The target was an Rrf2 family nitric oxide-sensitive transcriptional repressor from Pseudomonadota, with this sequence: MRLSSYTDYALRTLVFLALKSDGLATISDIAQTYGISKNHLMKVAHQLSQLGYVEAVRGRGGGLRLGRRAEDIRIGDVVRATEQELDILECFSDSSTAFCRLNPTCVLKYALKEALGAFLAVLDDYTLADLVKPRRTLAGLLDLSPPPAAGSA

The starting design was an 83-residue minibinder: QSPASRAEMLRAIRELYEEYKAENGGEFDDDEDDQDIFLLPLLAIADRYGVSDDDVIAAFHEAKRRNPGDNDRMVETFRRLLA

The two are predicted to dock like this:
Amino acid sequence: MRLSSYTDYALRTLVFLALKSDGLATISDIAQTYGISKNHLMKVAHQLSQLGYVEAVRGRGGGLRLGRRAEDIRIGDVVRATEQELDILECFSDSSTAFCRLNPTCVLKYALKEALGAFLAVLDDYTLADLVKPRRTLAGLLDLSPPPAAGSA
Amino acid sequence: QSPASRAEMLRAIRELYEEYKAENGGEFDDDEDDQDIFLLPLLAIADRYGVSDDDVIAAFHEAKRRNPGDNDRMVETFRRLLA
């Protein structure tokens, strides 16, 4: 099983925005950092904006930022929203109902639905804030300015 | 979609462009980053009227190609391509 490149880029975009400490990020910055086409990233940013995970600020000096706090973004929710086809078997969809009508209590279908639920439940235990906990290391890997040191008095 | 619905979309695109121009001090720079940020709300408008993201992006790039350095003409070409 493989998550789509669309979901991968959505998660990478959110990680980038969570780590950026000094203003707004441009599509060009994110695309250059990850080596992604700007057209693909534009579509990702559009969906993330519609979902409320990203805010686009218009005008000169504009860009992207998180639309919610990183601790309020659950990874399982992002995956559900960006993976439109999490059907592992054809019989998960109603278009294959002829087989399901002959065997409506299919043990394989039930087991795979349970496995998918467990996969998403694990991701539900992670927030975007959890993913970026080693902030200085991750910011360095992305050539971003590290956040100010915490705990200054 | 209906001709009236299409006309509403095209009007909304023009209104967005005029707002963007006004916000940038009466200029719409040909800076790629400014154009990228303008394209995101264009996708949101077109989505309300059932136009695919790929069609919008392709039309935008074609309009830019046909009208280098002339954003007024670029936006009118873009609107014509989506008409």

Every structure and outcome here came from a model's prediction, and none from an experiment.

The site had a helical side, where the target's Met42, Ala45 and His46 offered a packing surface near Lys38 and Lys43, and a glycine-rich loop carrying Arg58 and Arg60. The binder laid its second helix across this surface, with its first helix by the arginines and its third by the target's Asn39 and Lys43.

The first mutant carried D53E, in the binder's third helix, and it scored about level with the start. Asp53 had rested against the target's Lys43, while the longer glutamate hydrogen-bonded to His46. The binder's Asp47 also traded Gln50 for His46, and its Tyr20 gained a hydrogen bond to the backbone of target Gly59. The reshuffling brought no clear benefit, so the start remained the working design.

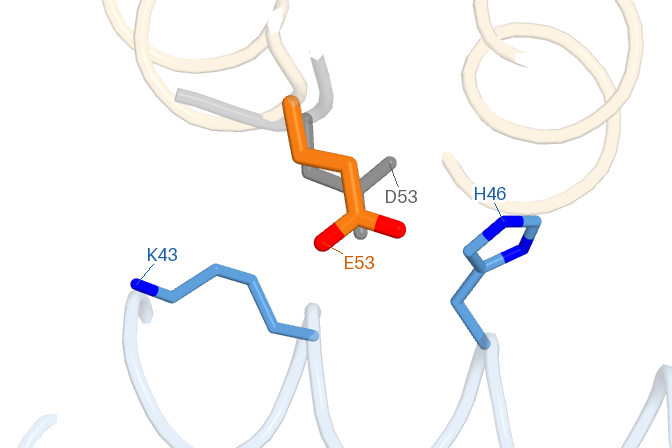
D53E with target Lys43 and His46, the old side chain in gray, the new one in orange and the target's residues in blue. Throughout, dashed lines are the polar contacts of just the one model drawn; the text goes by what most predictions agree on, which may be fewer bonds.

Next came L40Y, in the second helix, which was predicted to bind more weakly. Leu40 had nestled against the target's Met42, Ala45 and His46, and with tyrosine there the binder could not be placed reliably. A larger ring with a polar tip may have fitted poorly in that space.

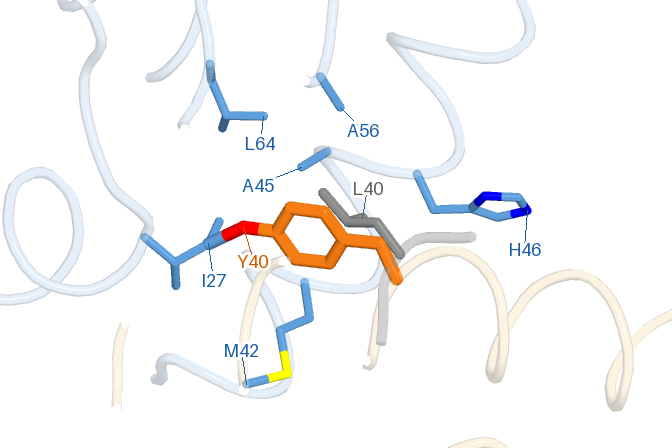
L40Y among target residues including Met42, Ala45 and His46.

Three second-helix swaps, L39W, L43T and D47L, together scored below the working design. The binder's Leu39 had touched the target's Met42, Leu43 had lain against His46, and Asp47 had hydrogen-bonded to Gln50. No dependable complex emerged. Added bulk, reduced packing or the loss of a polar group could each have been responsible.

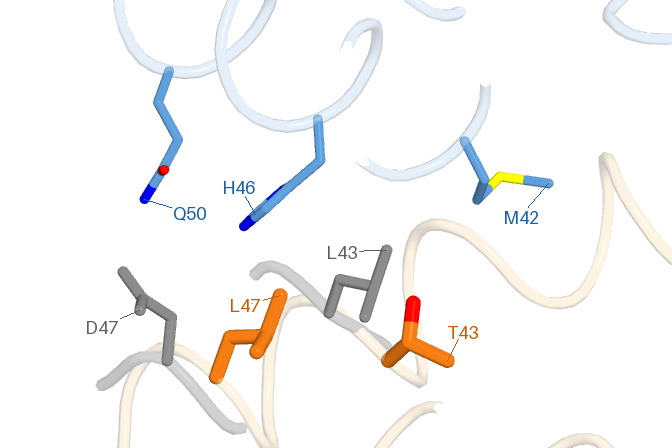
D47L and L43T, overlaid on the earlier design's pose, with target Met42, His46 and Gln50.

L16E, L40S and H61T put one swap in each helix, and the calculation disfavored the set. The binder's Leu16 and His61 had only grazed the target's Arg58 and Asn39, respectively, whereas Leu40 had been well packed. That made the small, polar serine a natural suspect, but the binding mode was uncertain and this mutant could not separate the three effects.

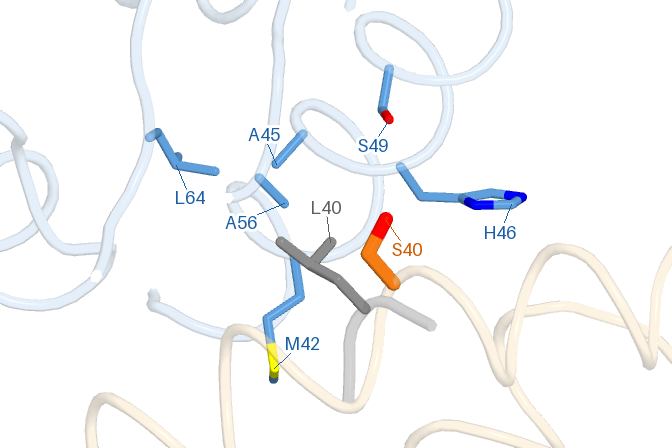
L40S with target residues including Met42, Ala45, His46 and Ser49.

With L43Y, in the second helix, predicted binding was weaker. Leu43 had leaned on the target's His46, and you might imagine a tyrosine stacking on that histidine. The model, however, found no convincing arrangement, perhaps because the longer, stiffer side chain lacked room.

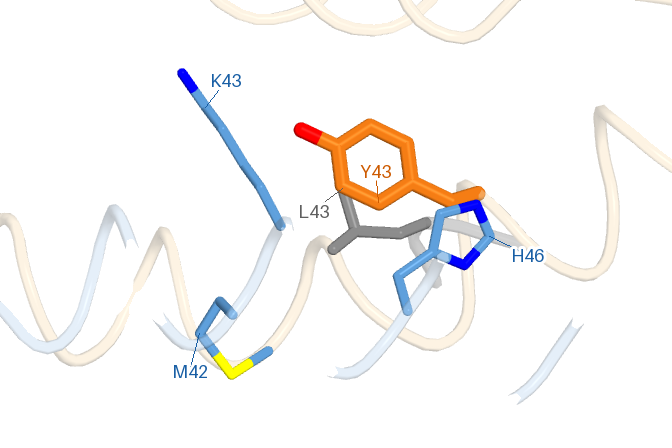
L43Y beside target Met42, Lys43 and His46.

D34T, near the beginning of the second helix, scored far above the start. Asp34 had only brushed the target's Gly59, Arg60 and Gly61, whereas threonine packed against Gly59. Farther along, the binder's Asp47 gained packing and a hydrogen bond with target His46. Threonine's methyl group may have suited the exposed glycine backbone, and removing a charge from a very acidic stretch of the binder may also have helped. This mutant became the working design.

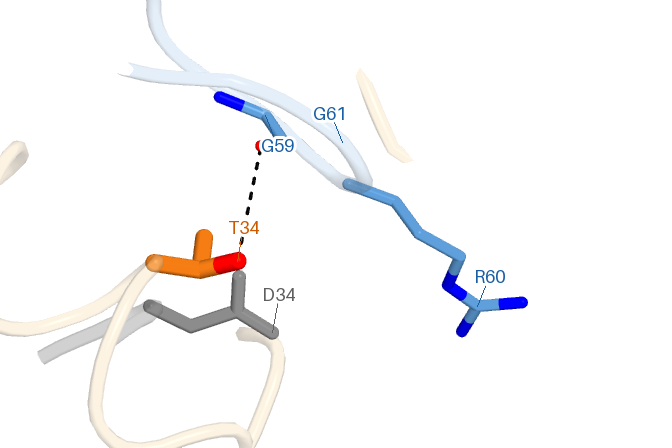
D34T next to target Gly59, Arg60 and Gly61.

On that background, the second-helix swap D47L was predicted to bind far more weakly. Asp47 had been packing against the target's His46 and hydrogen-bonding to it, and with leucine the complex became uncertain. Leucine's side chain cannot make such a bond, which suggested that this position was better served by a polar group.

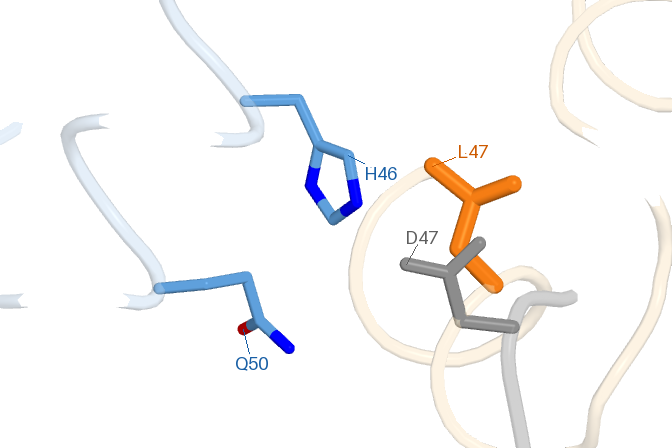
D47L near target His46 and Gln50.

The next mutant combined E19D in the first helix with E32D and D36F in the second, and it was strongly disfavored. In the working design, Glu19 had only skimmed the target's Arg58, but Glu32 and Asp36 had both formed salt bridges with target Lys38, and Asp36 had also fitted against target Ile27 and Met42. The new contacts could not be trusted. Shortening one of the lysine's partners and replacing the other with an uncharged ring was a plausible cause, though no swap was tested alone.

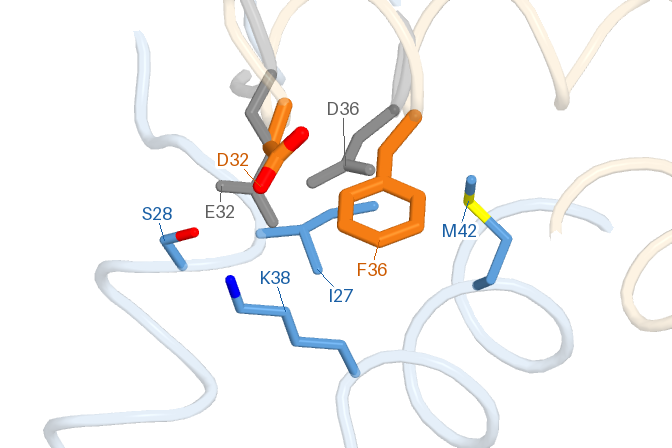
D36F and E32D with target Ile27, Ser28, Lys38 and Met42.

Y20F, A44P and I57M, spread over the three helices, scored far below the working design. The binder's Tyr20 had lain against the target's Arg58 and Gly59, Ala44 had lightly touched His46 and Gln50, and Ile57 had met Asn39, Met42 and Lys43. The model could not settle on a complex. Proline tends to break a helix, so it may have distorted the main binding surface, but the other swaps could have contributed.

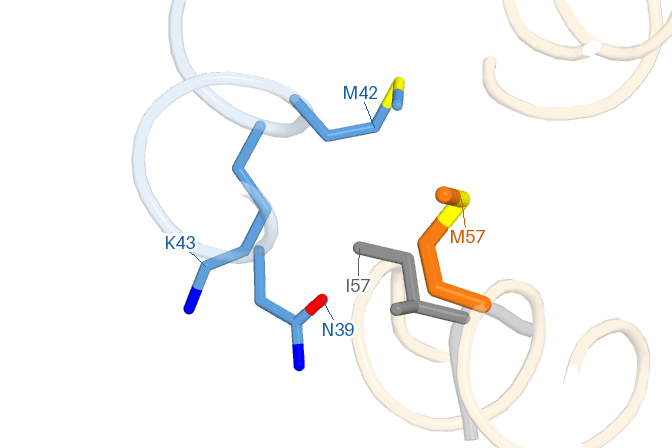
I57M, overlaid on the earlier design's pose, with target Asn39, Met42 and Lys43.

Then L40S came on its own, and predicted binding was far weaker. Leucine had covered the target's Met42, Ala45 and His46, while the serine mutant had no reliable placement. Think back to tyrosine at the same position. With both a larger and a smaller replacement disfavored, the likely need was a nonpolar side chain of about leucine's size.

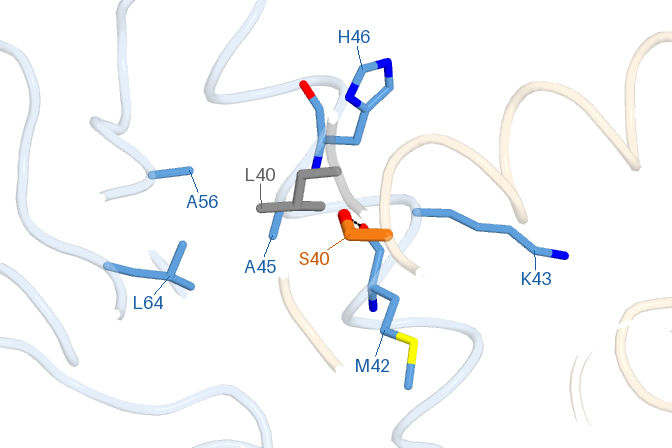
L40S amid target residues including Met42, Ala45, His46 and Leu64.

One helical turn farther along, A44L was heavily disfavored by the calculation. Alanine had made only glancing contact with the target's His46 and Gln50, and leucine left the binder's position in doubt. Light contact need not mean spare room, and the helix may have passed too close to the target for a bulky side chain.

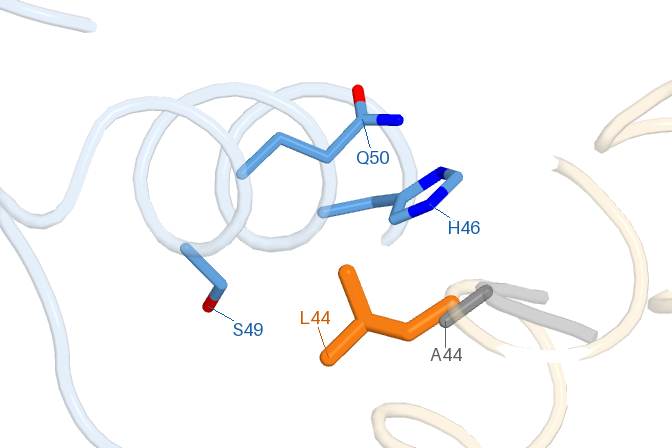
A44L facing target His46, Ser49 and Gln50.

I37T, also in the second helix, left predicted binding about unchanged. Isoleucine had packed against the target's Gly63 and Leu64. Threonine instead met Arg58 and Gly62 in the target's loop and hydrogen-bonded to the backbone of Gly59. The new contacts apparently made up for the old ones, and the working design kept Ile37.

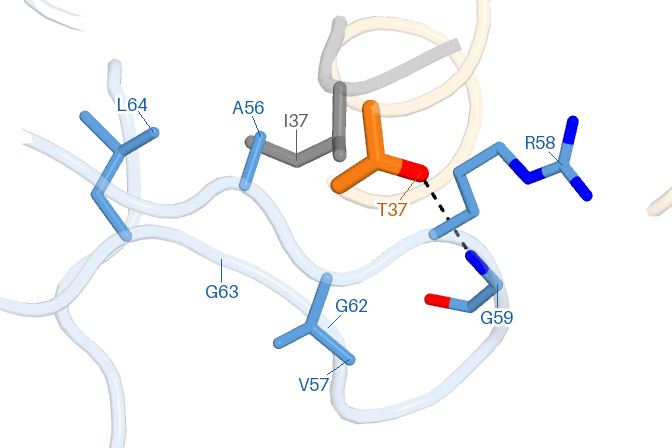
I37T with target residues including Arg58, Gly59, Gly62, Gly63 and Leu64.

Q35Y, A46G and D47S, all in the second helix, gave a mutant predicted to bind more tightly. Binder positions 35 and 46 had no consistent contact with the target before or after, and Ser47 only grazed the target's His46, to which aspartate had hydrogen-bonded. That histidine gained hydrogen bonds from the binder's Ala44 backbone and Asp53, while Thr34 lost its packing against target Gly59, and Ile37 against target Leu64. A smaller residue at 47 may have let the histidine find new partners, but no single swap could take the credit. All three entered the working design.

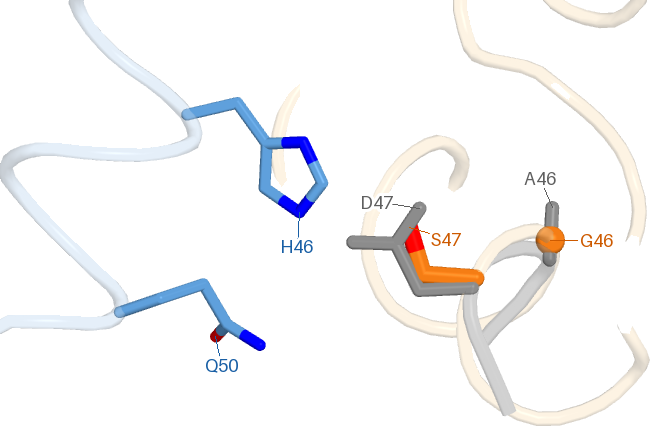
D47S and A46G with target His46 and Gln50.

P41E, in the middle of the second helix, was strongly favored over that design. Proline had made no lasting contact, whereas glutamate formed a salt bridge with the target's Arg58. Elsewhere on the binder, Asp36 gained a hydrogen bond to target Ser28, Ile37 packed against target Ala56, and the Leu43 backbone hydrogen-bonded to target His46. The swap probably did two jobs, supplying a complementary charge and letting the helix form more regularly. It was carried forward.

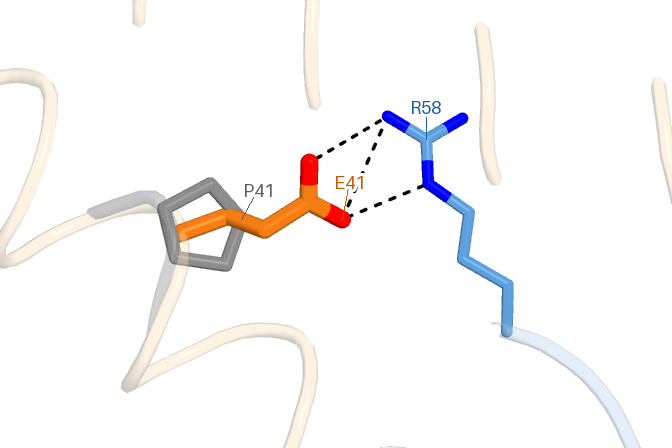
P41E alongside target Arg58.

The combination of E19D, L40E and L43F scored far below the new working design. In the first helix, the shorter Asp19 lost the salt bridge that Glu19 had been making with target Arg58. In the second, Glu40 kept contact with the target's His46 and hydrogen-bonded to Ser49, but gave up Met42 and Ala45. Phe43 added packing against target Lys43 but lost the backbone hydrogen bond to His46, and hydrogen bonds from the binder's Asp36, Ala44 and His61 also disappeared. A charge on the nonpolar patch was a likely cost, although its share could not be isolated.

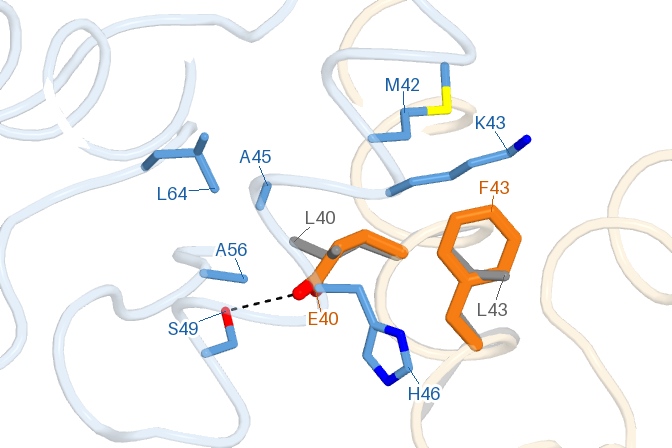
L40E and L43F with target residues including Met42, Lys43, Ala45, His46 and Ser49.

The calculation was essentially indifferent to A44S, in the second helix. Serine kept alanine's backbone hydrogen bond to the target's His46, while a bond that the binder's Ser47 had by then formed with that histidine was lost. Set beside leucine at this position, serine suggested that small size was what counted. Ala44 stayed.

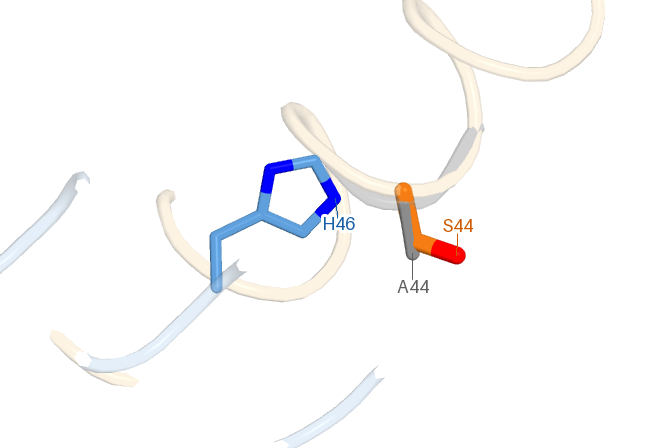
A44S beside target His46.

L16Y, in the first helix, was predicted to bind more weakly. Leucine had scarcely reached the target's Arg58, and tyrosine packed against it. However, the binder's Glu41 lost its salt bridge to that arginine, and Asp36 lost its hydrogen bond to target Ser28. The ring seemed to have gained its contact at the expense of a more valuable one.

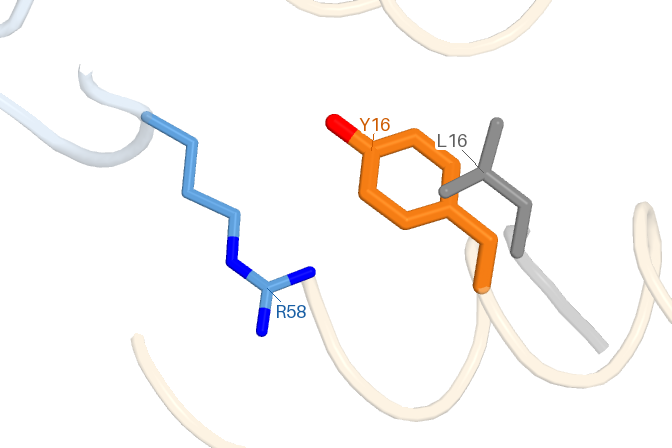
L16Y next to target Arg58.

The best design overall therefore carried D34T, Q35Y, P41E, A46G and D47S. It scored far above the start, its interface was predicted with confidence, and this was its sequence: QSPASRAEMLRAIRELYEEYKAENGGEFDDDEDTYDIFLLELLAIGSRYGVSDDDVIAAFHEAKRRNPGDNDRMVETFRRLLA

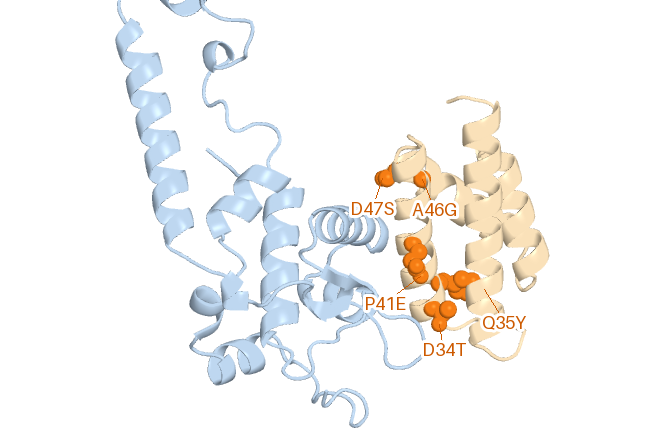
The whole final complex, with the target in pale blue, the binder in pale orange and the side chains that differ from the start as orange spheres.

So what did this target want from a binder? The predictions favored a helix with a nonpolar center, in which the binder's Leu39, Leu40 and Leu43 covered the patch formed by the target's Met42, Ala45 and His46. Around it, they favored acidic binder residues facing the target's positive charges: Glu41, Glu19 and Glu23 at Arg58, Asp29 and Asp31 at Arg60, Glu32 and Asp36 at Lys38, and Asp54 at Lys43. Of those, only Glu41 was tested by a single swap.

Beside the target's loop, threonine was preferred to aspartate at binder position 34, and either isoleucine or threonine served at 37. Near the target's His46, the predictions favored a small binder residue at 44 and a polar one at 47, and accepted either acid at 53. They disfavored tyrosine or serine at 40, tyrosine at 43, leucine at 44 or 47, and a tyrosine at 16 that appeared to compete with the binder's Glu41 for the target's Arg58.